Substitutions in an antibody Fv directed at an Actinomadura logoneensis glutaredoxin family protein

The target is a glutaredoxin family protein from Actinomadura logoneensis, with the sequence: MLGKPGCHLCDVAREVILRVVADEGVRFEERDITRDEELHREYWEQIPVTLVNGVQTDYWRVNEKRLRAAIAKRRS

The starting heavy chain (HC) and light chain (LC), each numbered sequentially, are: VH: QVQLQESGPGLVKPSQTLSLTCTVSAYSFSELYYWNWIRQHPGKGLEWIGYIDLSGTTRYNPSLKSRVTISRDTSKNQFSLKLSSVTAADTAVYYCARLDKATTKHSWGQGTTLTVSS VL: DIQMTQSPSSLSASVGDRVTITCRASQNILHQLAWYQQKPGKVPKPLIYSADELESGVPSRFSGSGSGTDFTLTISSLQPEDVATYFCHQFFRPPQTFGAGTKLELK

Predicted structure:
Amino acid sequence: MLGKPGCHLCDVAREVILRVVADEGVRFEERDITRDEELHREYWEQIPVTLVNGVQTDYWRVNEKRLRAAIAKRRS
Amino acid sequence: QVQLQESGPGLVKPSQTLSLTCTVSAYSFSELYYWNWIRQHPGKGLEWIGYIDLSGTTRYNPSLKSRVTISRDTSKNQFSLKLSSVTAADTAVYYCARLDKATTKHSWGQGTTLTVSS
Amino acid sequence: DIQMTQSPSSLSASVGDRVTITCRASQNILHQLAWYQQKPGKVPKPLIYSADELESGVPSRFSGSGSGTDFTLTISSLQPEDVATYFCHQFFRPPQTFGAGTKLELK
């Protein structure tokens, strides 16, 4: 997930992602775009950005069903 | 239950500046929202004009960018559209709409008809 | 700019028919697409948000599908009150753009 501190939508998305990754047994990483000029330039209007193995799946919100499907697709 | 209501002059002469206001009730402005202006020409589809967010950041349709200003007055729960140098081609029903980033849902106003005529 | 190609431009169908309307985006828009119903003299009414999620109060005969570039609105069994013009709307990236619309009529 790409986000920043103080982002309410990021907090909501994180709760969904943490539940899904716990169930699916996959690794989760979060990055702060305010510490990377390239990420900030590309994504600042879209945060939180959700990626599965580097492929963007969502932004602003995360849909749990879509996230689980994206994880399953990347495993097969 | 957000409610949006457009208001404006109804009729504007060519070359003048159109000015519309959207009054927002039941909600205050938030960083989660984009406040849009959208218009619909007679016999044509919908055209996005632009939006403003809480920070005052605006995005405009490139086809209109040189003539458009969107602004907000959070103390009055209003946001406004100014379109300069209008022609008959600017005759349309004008809508304001809120995009909620948390849900990706839009809430639309009732629309106001603007006619450009001598 | 992202172009939305909507088809068909008009459609006639009978009550009870399955109706399918499509939108194709010129670029990947993930699922950042909404579907609207508009009756004459009325504001567009949201039907589907996020490509496939049904708005509150919308009959279950309406459904959306697709992601990326190809999107479909389906009415499983057409009712007389479904006579309207239907639009898709992408809000993935400014400028936001709409499909040209599909005018749905009864036979």

All structures and effects described here are computed, and none has been confirmed by experiment.

For the LC Q32F variant, predicted affinity rises relative to the starting design. The glutamine, in CDR-L1, rests against target Y59, while phenylalanine keeps that contact and also reaches W60. A nonpolar ring probably suits these neighbouring aromatic residues better than a polar amide does. The substitution is carried forward.

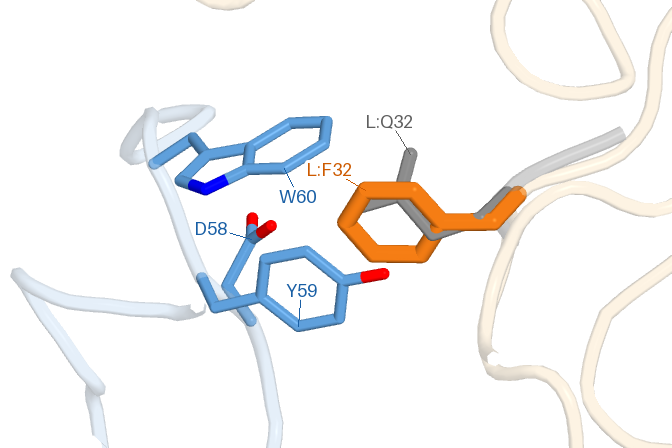
LC Q32F beside target D58, Y59 and W60, with the old side chain in gray, the new one in orange and the target's residues in blue. Dashes in these pictures mark polar contacts in a single prediction; the discussion ignores those that don't recur across predictions.

HC Y34F is predicted to leave the stability of the complex essentially unchanged. Either ring at this CDR-H1 position lies against target W60, suggesting that the hydroxyl adds little in this background. LC L30 loses its contact with target T57, at no evident cost. Tyrosine stays.

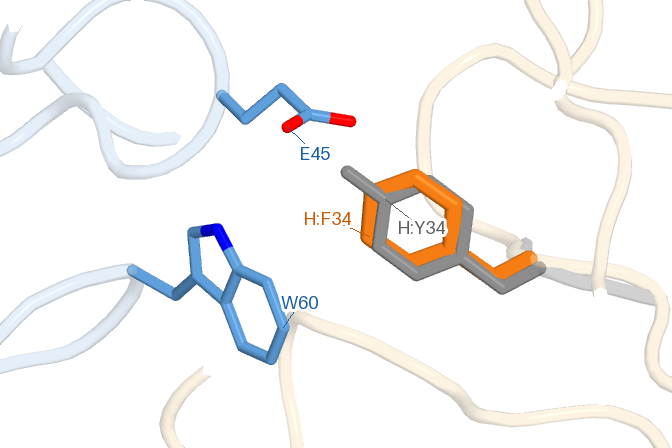
HC Y34F with target E45 and W60.

With HC D53N/L54F/A102S, affinity is expected to increase. In CDR-H2, neither D53 nor L54 engages the target steadily, whereas N53 hydrogen-bonds to target E45 and F54 meets W44. In CDR-H3, A102 only grazes target L9 and R61, while S102 forms a backbone hydrogen bond with R61. HC Y34 also gains packing and hydrogen bonds with E45. Replacing an acid with a neutral donor plausibly eases the approach to this glutamate, although the benefit cannot be assigned to one substitution. All three are kept.

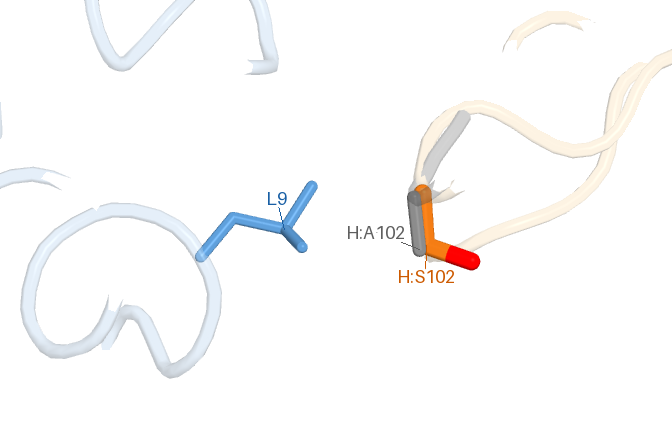
HC A102S with target L9.

For HC S102L/H106Y with LC F32Q/F92Y, predicted affinity falls far below that of the best design so far. No reliable binding geometry emerges, so only the former contacts can be described. HC S102 bonds to target R61, HC H106 has no steady partner, LC F32 covers Y59 and W60, and LC F92, in CDR-L3, holds Y59 through packing and a backbone hydrogen bond. Undoing the favourable LC Q32F probably contributes to the loss. The variant is discarded.

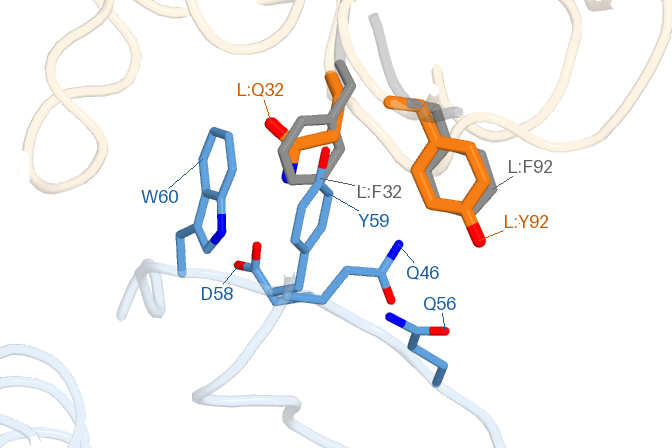
LC F92Y and F32Q with target Q46, Q56, D58, Y59 and W60.

HC Y34Q/Y51F/S102L with LC Y49W greatly destabilizes the modelled complex. HC Q34 lacks the tyrosine's bonds to target E45 and only brushes W60, while HC F51, in CDR-H2, has no hydroxyl to offer E45. The framework residue LC 49 loses its marginal contact with R61. HC N53 also releases E45, and HC F54 and S55 leave W44. HC L102 trades its predecessor's bond to R61 for nonpolar contact with L9 and V12, but this and new polar contacts elsewhere apparently cannot compensate. None of the substitutions is retained.

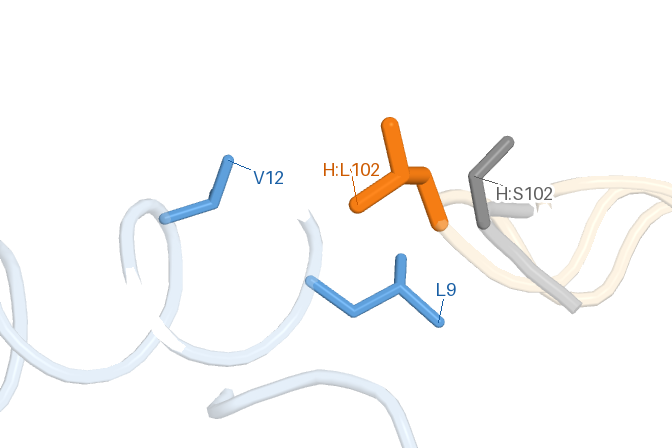
HC S102L with target L9 and V12.

With HC N53T/K101R and LC L30S/F92T, affinity is expected to decrease sharply, and the Fv cannot be placed with confidence. Beforehand, HC N53 bonds to target E45, HC K101 in CDR-H3 lies against L9 and W60, LC L30 covers the Q56–D58 strand, and LC F92 holds Y59. The smaller, polar LC residues would offer less packing surface, but the cause remains unresolved. The best design so far stands.

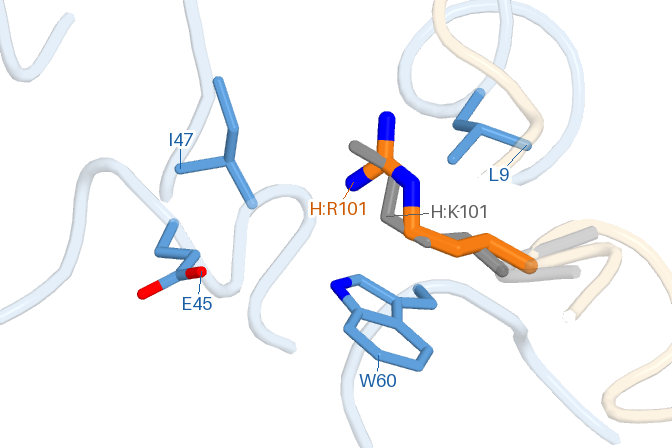
HC K101R with target L9, E45, I47 and W60.

For the HC L32I/Y34P/Y51S variant, computed affinity drops steeply. Isoleucine preserves the leucine's contact with target L9 from CDR-H1. P34, however, reaches neither E45 nor W60, and S51 seems too short to bond to E45. HC N53 again loses E45, and HC F54 and S55 lose W44, although LC E53 gains a salt bridge to R66. The rings at HC 34 and 51 may therefore help seat CDR-H2 against the target. The variant is set aside.

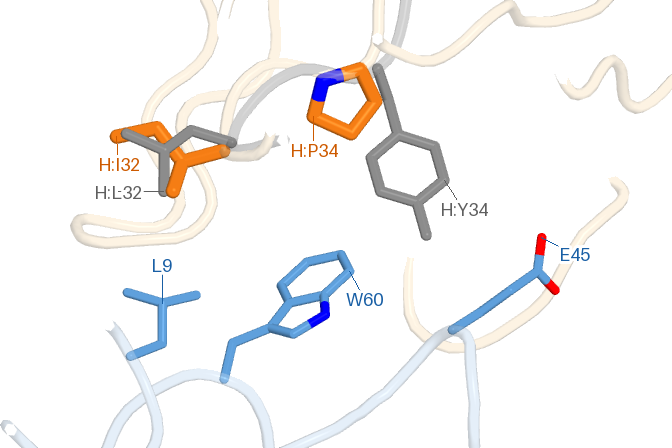
HC Y34P and L32I with target L9, E45 and W60.

HC L99R is predicted to destabilize the complex severely. The leucine, in CDR-H3, lies against target W60, and with arginine no dependable arrangement is found. This single substitution suggests that the space beside the tryptophan suits a compact hydrophobic group and cannot accommodate a long, charged one. Leucine is retained.

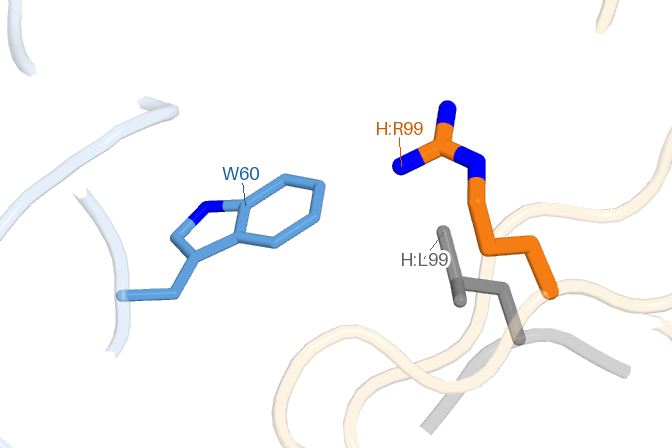
HC L99R with target W60.

With HC Y34I/F54M and LC L30Q/E53K, affinity is expected to be much lower, and the binding mode becomes uncertain. The substitutions remove the rings facing target E45, W60 and W44, and put a polar residue where LC L30 meets the Q56–D58 strand. They also reverse the charge of LC E53, in CDR-L2, which forms a salt bridge with target R61. Repulsion there is plausible but is not tested alone. Nothing is carried forward.

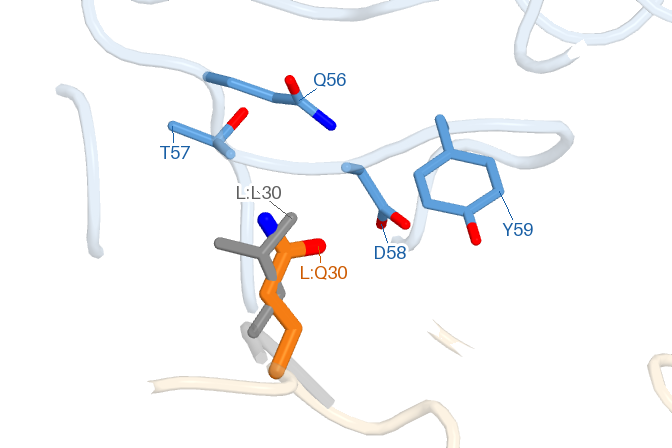
LC L30Q with target Q56, T57, D58 and Y59.

For HC Y34F/T57Y/H106F with LC Y49A, predicted affinity rises above that of the best design so far. HC F34 gives up the hydrogen bonds to target E45 but still lies against E45 and W60. HC Y57, in CDR-H2, offers W44 a broader surface than threonine does. HC 106 has no steady partner before or after, and LC A49 drops a faint contact with R61. HC S102 loses its bond to R61, while HC T104 and LC F91 now meet W60. Since HC Y34F alone was neutral earlier, the gain may come from the other substitutions or their combination, perhaps through fuller enclosure of both tryptophans. All four are adopted.

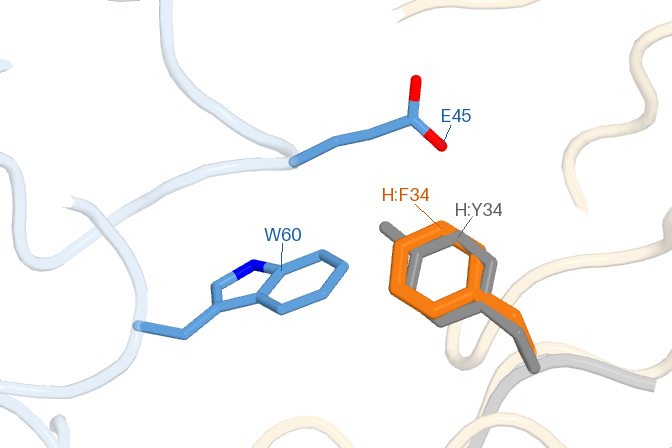
HC Y34F with target E45 and W60.

HC F34H/K101I with LC H31E/F32L strongly destabilizes the predicted complex, leaving no trustworthy geometry. HC F34, HC K101 and LC F32 all border target W60, so much of its surroundings changes at once. LC H31, in CDR-L1, hydrogen-bonds to target D58 and touches R66, and a glutamate there could be repelled by the aspartate. The variant is not taken further.

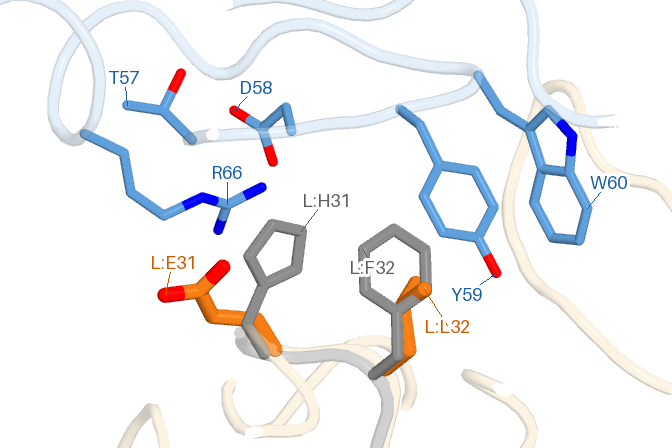
LC H31E and F32L with target T57, D58, Y59, W60 and R66.

With HC N53L/R59H and LC R93H, affinity is expected to decrease greatly. HC L53 still touches target W44 but cannot hydrogen-bond to E45, and HC H59, in CDR-H2, reduces a salt bridge with E45 to a glancing contact. LC 93 merely shifts its marginal contact from E42 to Q46. Packing also lapses between HC F34 and E45, HC F54 and W44, and HC T104 and W60. Depriving E45 of its polar partners is the likeliest explanation, and the previous residues remain.

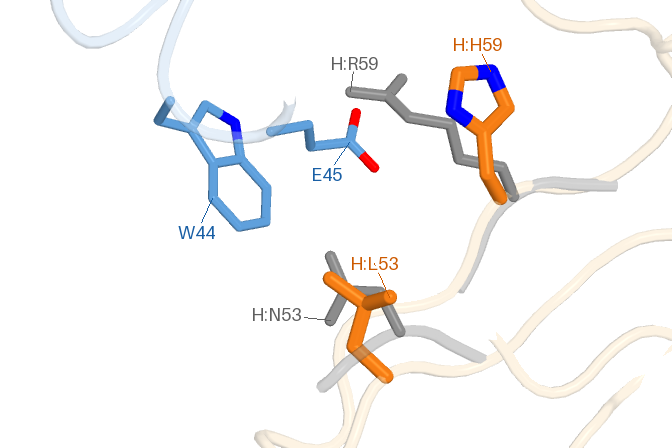
HC N53L and R59H with target W44 and E45.

For the HC S55F variant, predicted affinity falls. Both residues contact target W44 from CDR-H2, but the neighbouring HC F54 now loses its own contact with it, while HC S102 regains its bond to R61. The added ring appears to compete with F54 for the same tryptophan, so serine is kept.

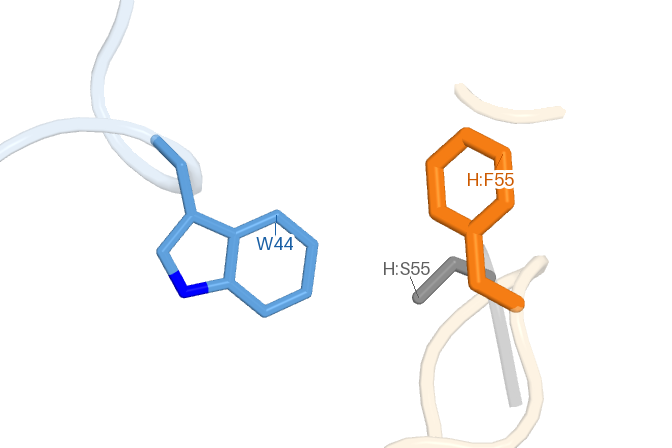
HC S55F with target W44.

HC F34K/T103Y with LC F92Y/R93N is predicted to destabilize the complex heavily, and its placement is unreliable. HC T103 and LC R93 only skim target R61 and E42, respectively. The more substantial contacts at stake are those of HC F34 with E45 and W60 and of LC F92 with Y59. Lysine might complement E45, but it removes a ring from beside W60. LC F92Y has appeared only in combinations, so its own effect is unknown. The variant is dropped.

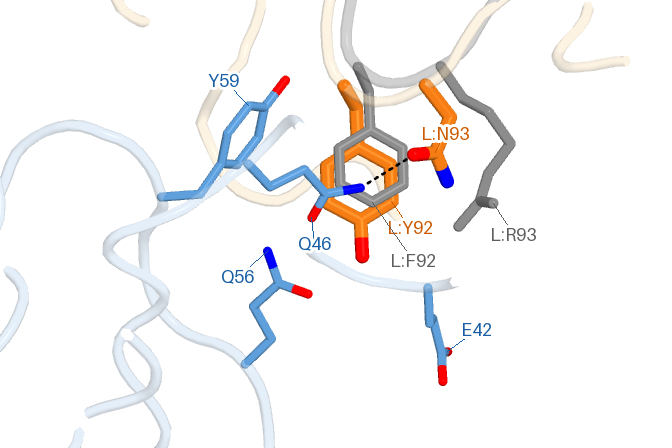
LC F92Y and R93N with target E42, Q46, Q56 and Y59.

With HC T104E, affinity is expected to stay about level. The threonine, in CDR-H3, touches target W60 and hydrogen-bonds to R61. Glutamate lies along R61 and forms a salt bridge with it, but gives up W60 and sits near the like-charged target D58. These effects may cancel, and threonine remains.

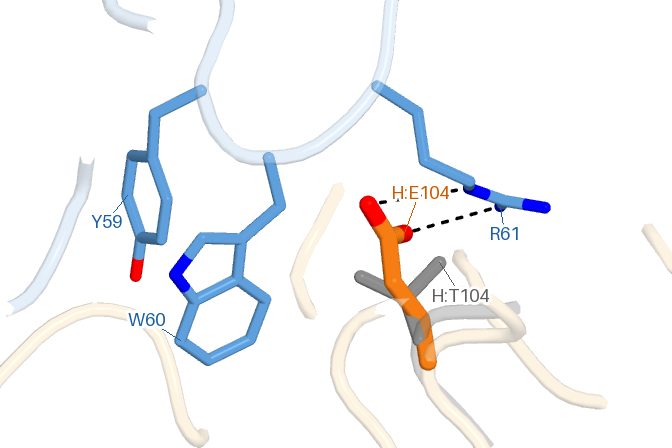
HC T104E with target Y59, W60 and R61.

The best design overall carries HC Y34F/D53N/L54F/T57Y/A102S/H106F and LC Q32F/Y49A. It is predicted to bind far better than the starting design, with moderate confidence in the modelled interface. Its sequences are: VH: QVQLQESGPGLVKPSQTLSLTCTVSAYSFSELYFWNWIRQHPGKGLEWIGYINFSGYTRYNPSLKSRVTISRDTSKNQFSLKLSSVTAADTAVYYCARLDKSTTKFSWGQGTTLTVSS VL: DIQMTQSPSSLSASVGDRVTITCRASQNILHFLAWYQQKPGKVPKPLIASADELESGVPSRFSGSGSGTDFTLTISSLQPEDVATYFCHQFFRPPQTFGAGTKLELK

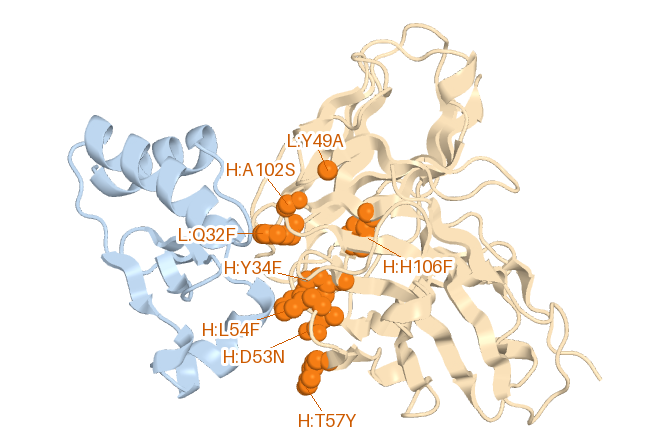
The whole final complex, with the target in pale blue, the binder in pale orange and side chains that differ from the start as orange spheres.

The predictions favour a binder that surrounds the target's Y59–W60 segment with aromatic and hydrophobic groups: rings at LC 32, 91 and 92 and HC 34, leucine at HC 99, and further packing from HC K101 and T104. Backbone hydrogen bonds from LC 91 and 92 secure Y59. On the target's helical patch, the preferred arrangement presents W44 with rings at HC 54 and 57 and a small residue at HC 55, while E45 receives hydrogen bonds from HC Y51 and N53 and a salt bridge from HC R59. At the edges, HC L32 covers target L9, LC L30 and H31 meet Q56 and D58, and LC S50 and E53 give R61 polar and acidic partners.

The clearest changes to avoid, each predicted to be unfavourable on its own, are arginine at HC 99 and phenylalanine at HC 55. Combined substitutions also argue, less directly, against losing the six-membered ring at HC 34, stripping E45 of its polar partners, or placing a positive charge opposite R61. An extra salt bridge brings no predicted gain when it costs contact with W60 and draws an acid towards D58.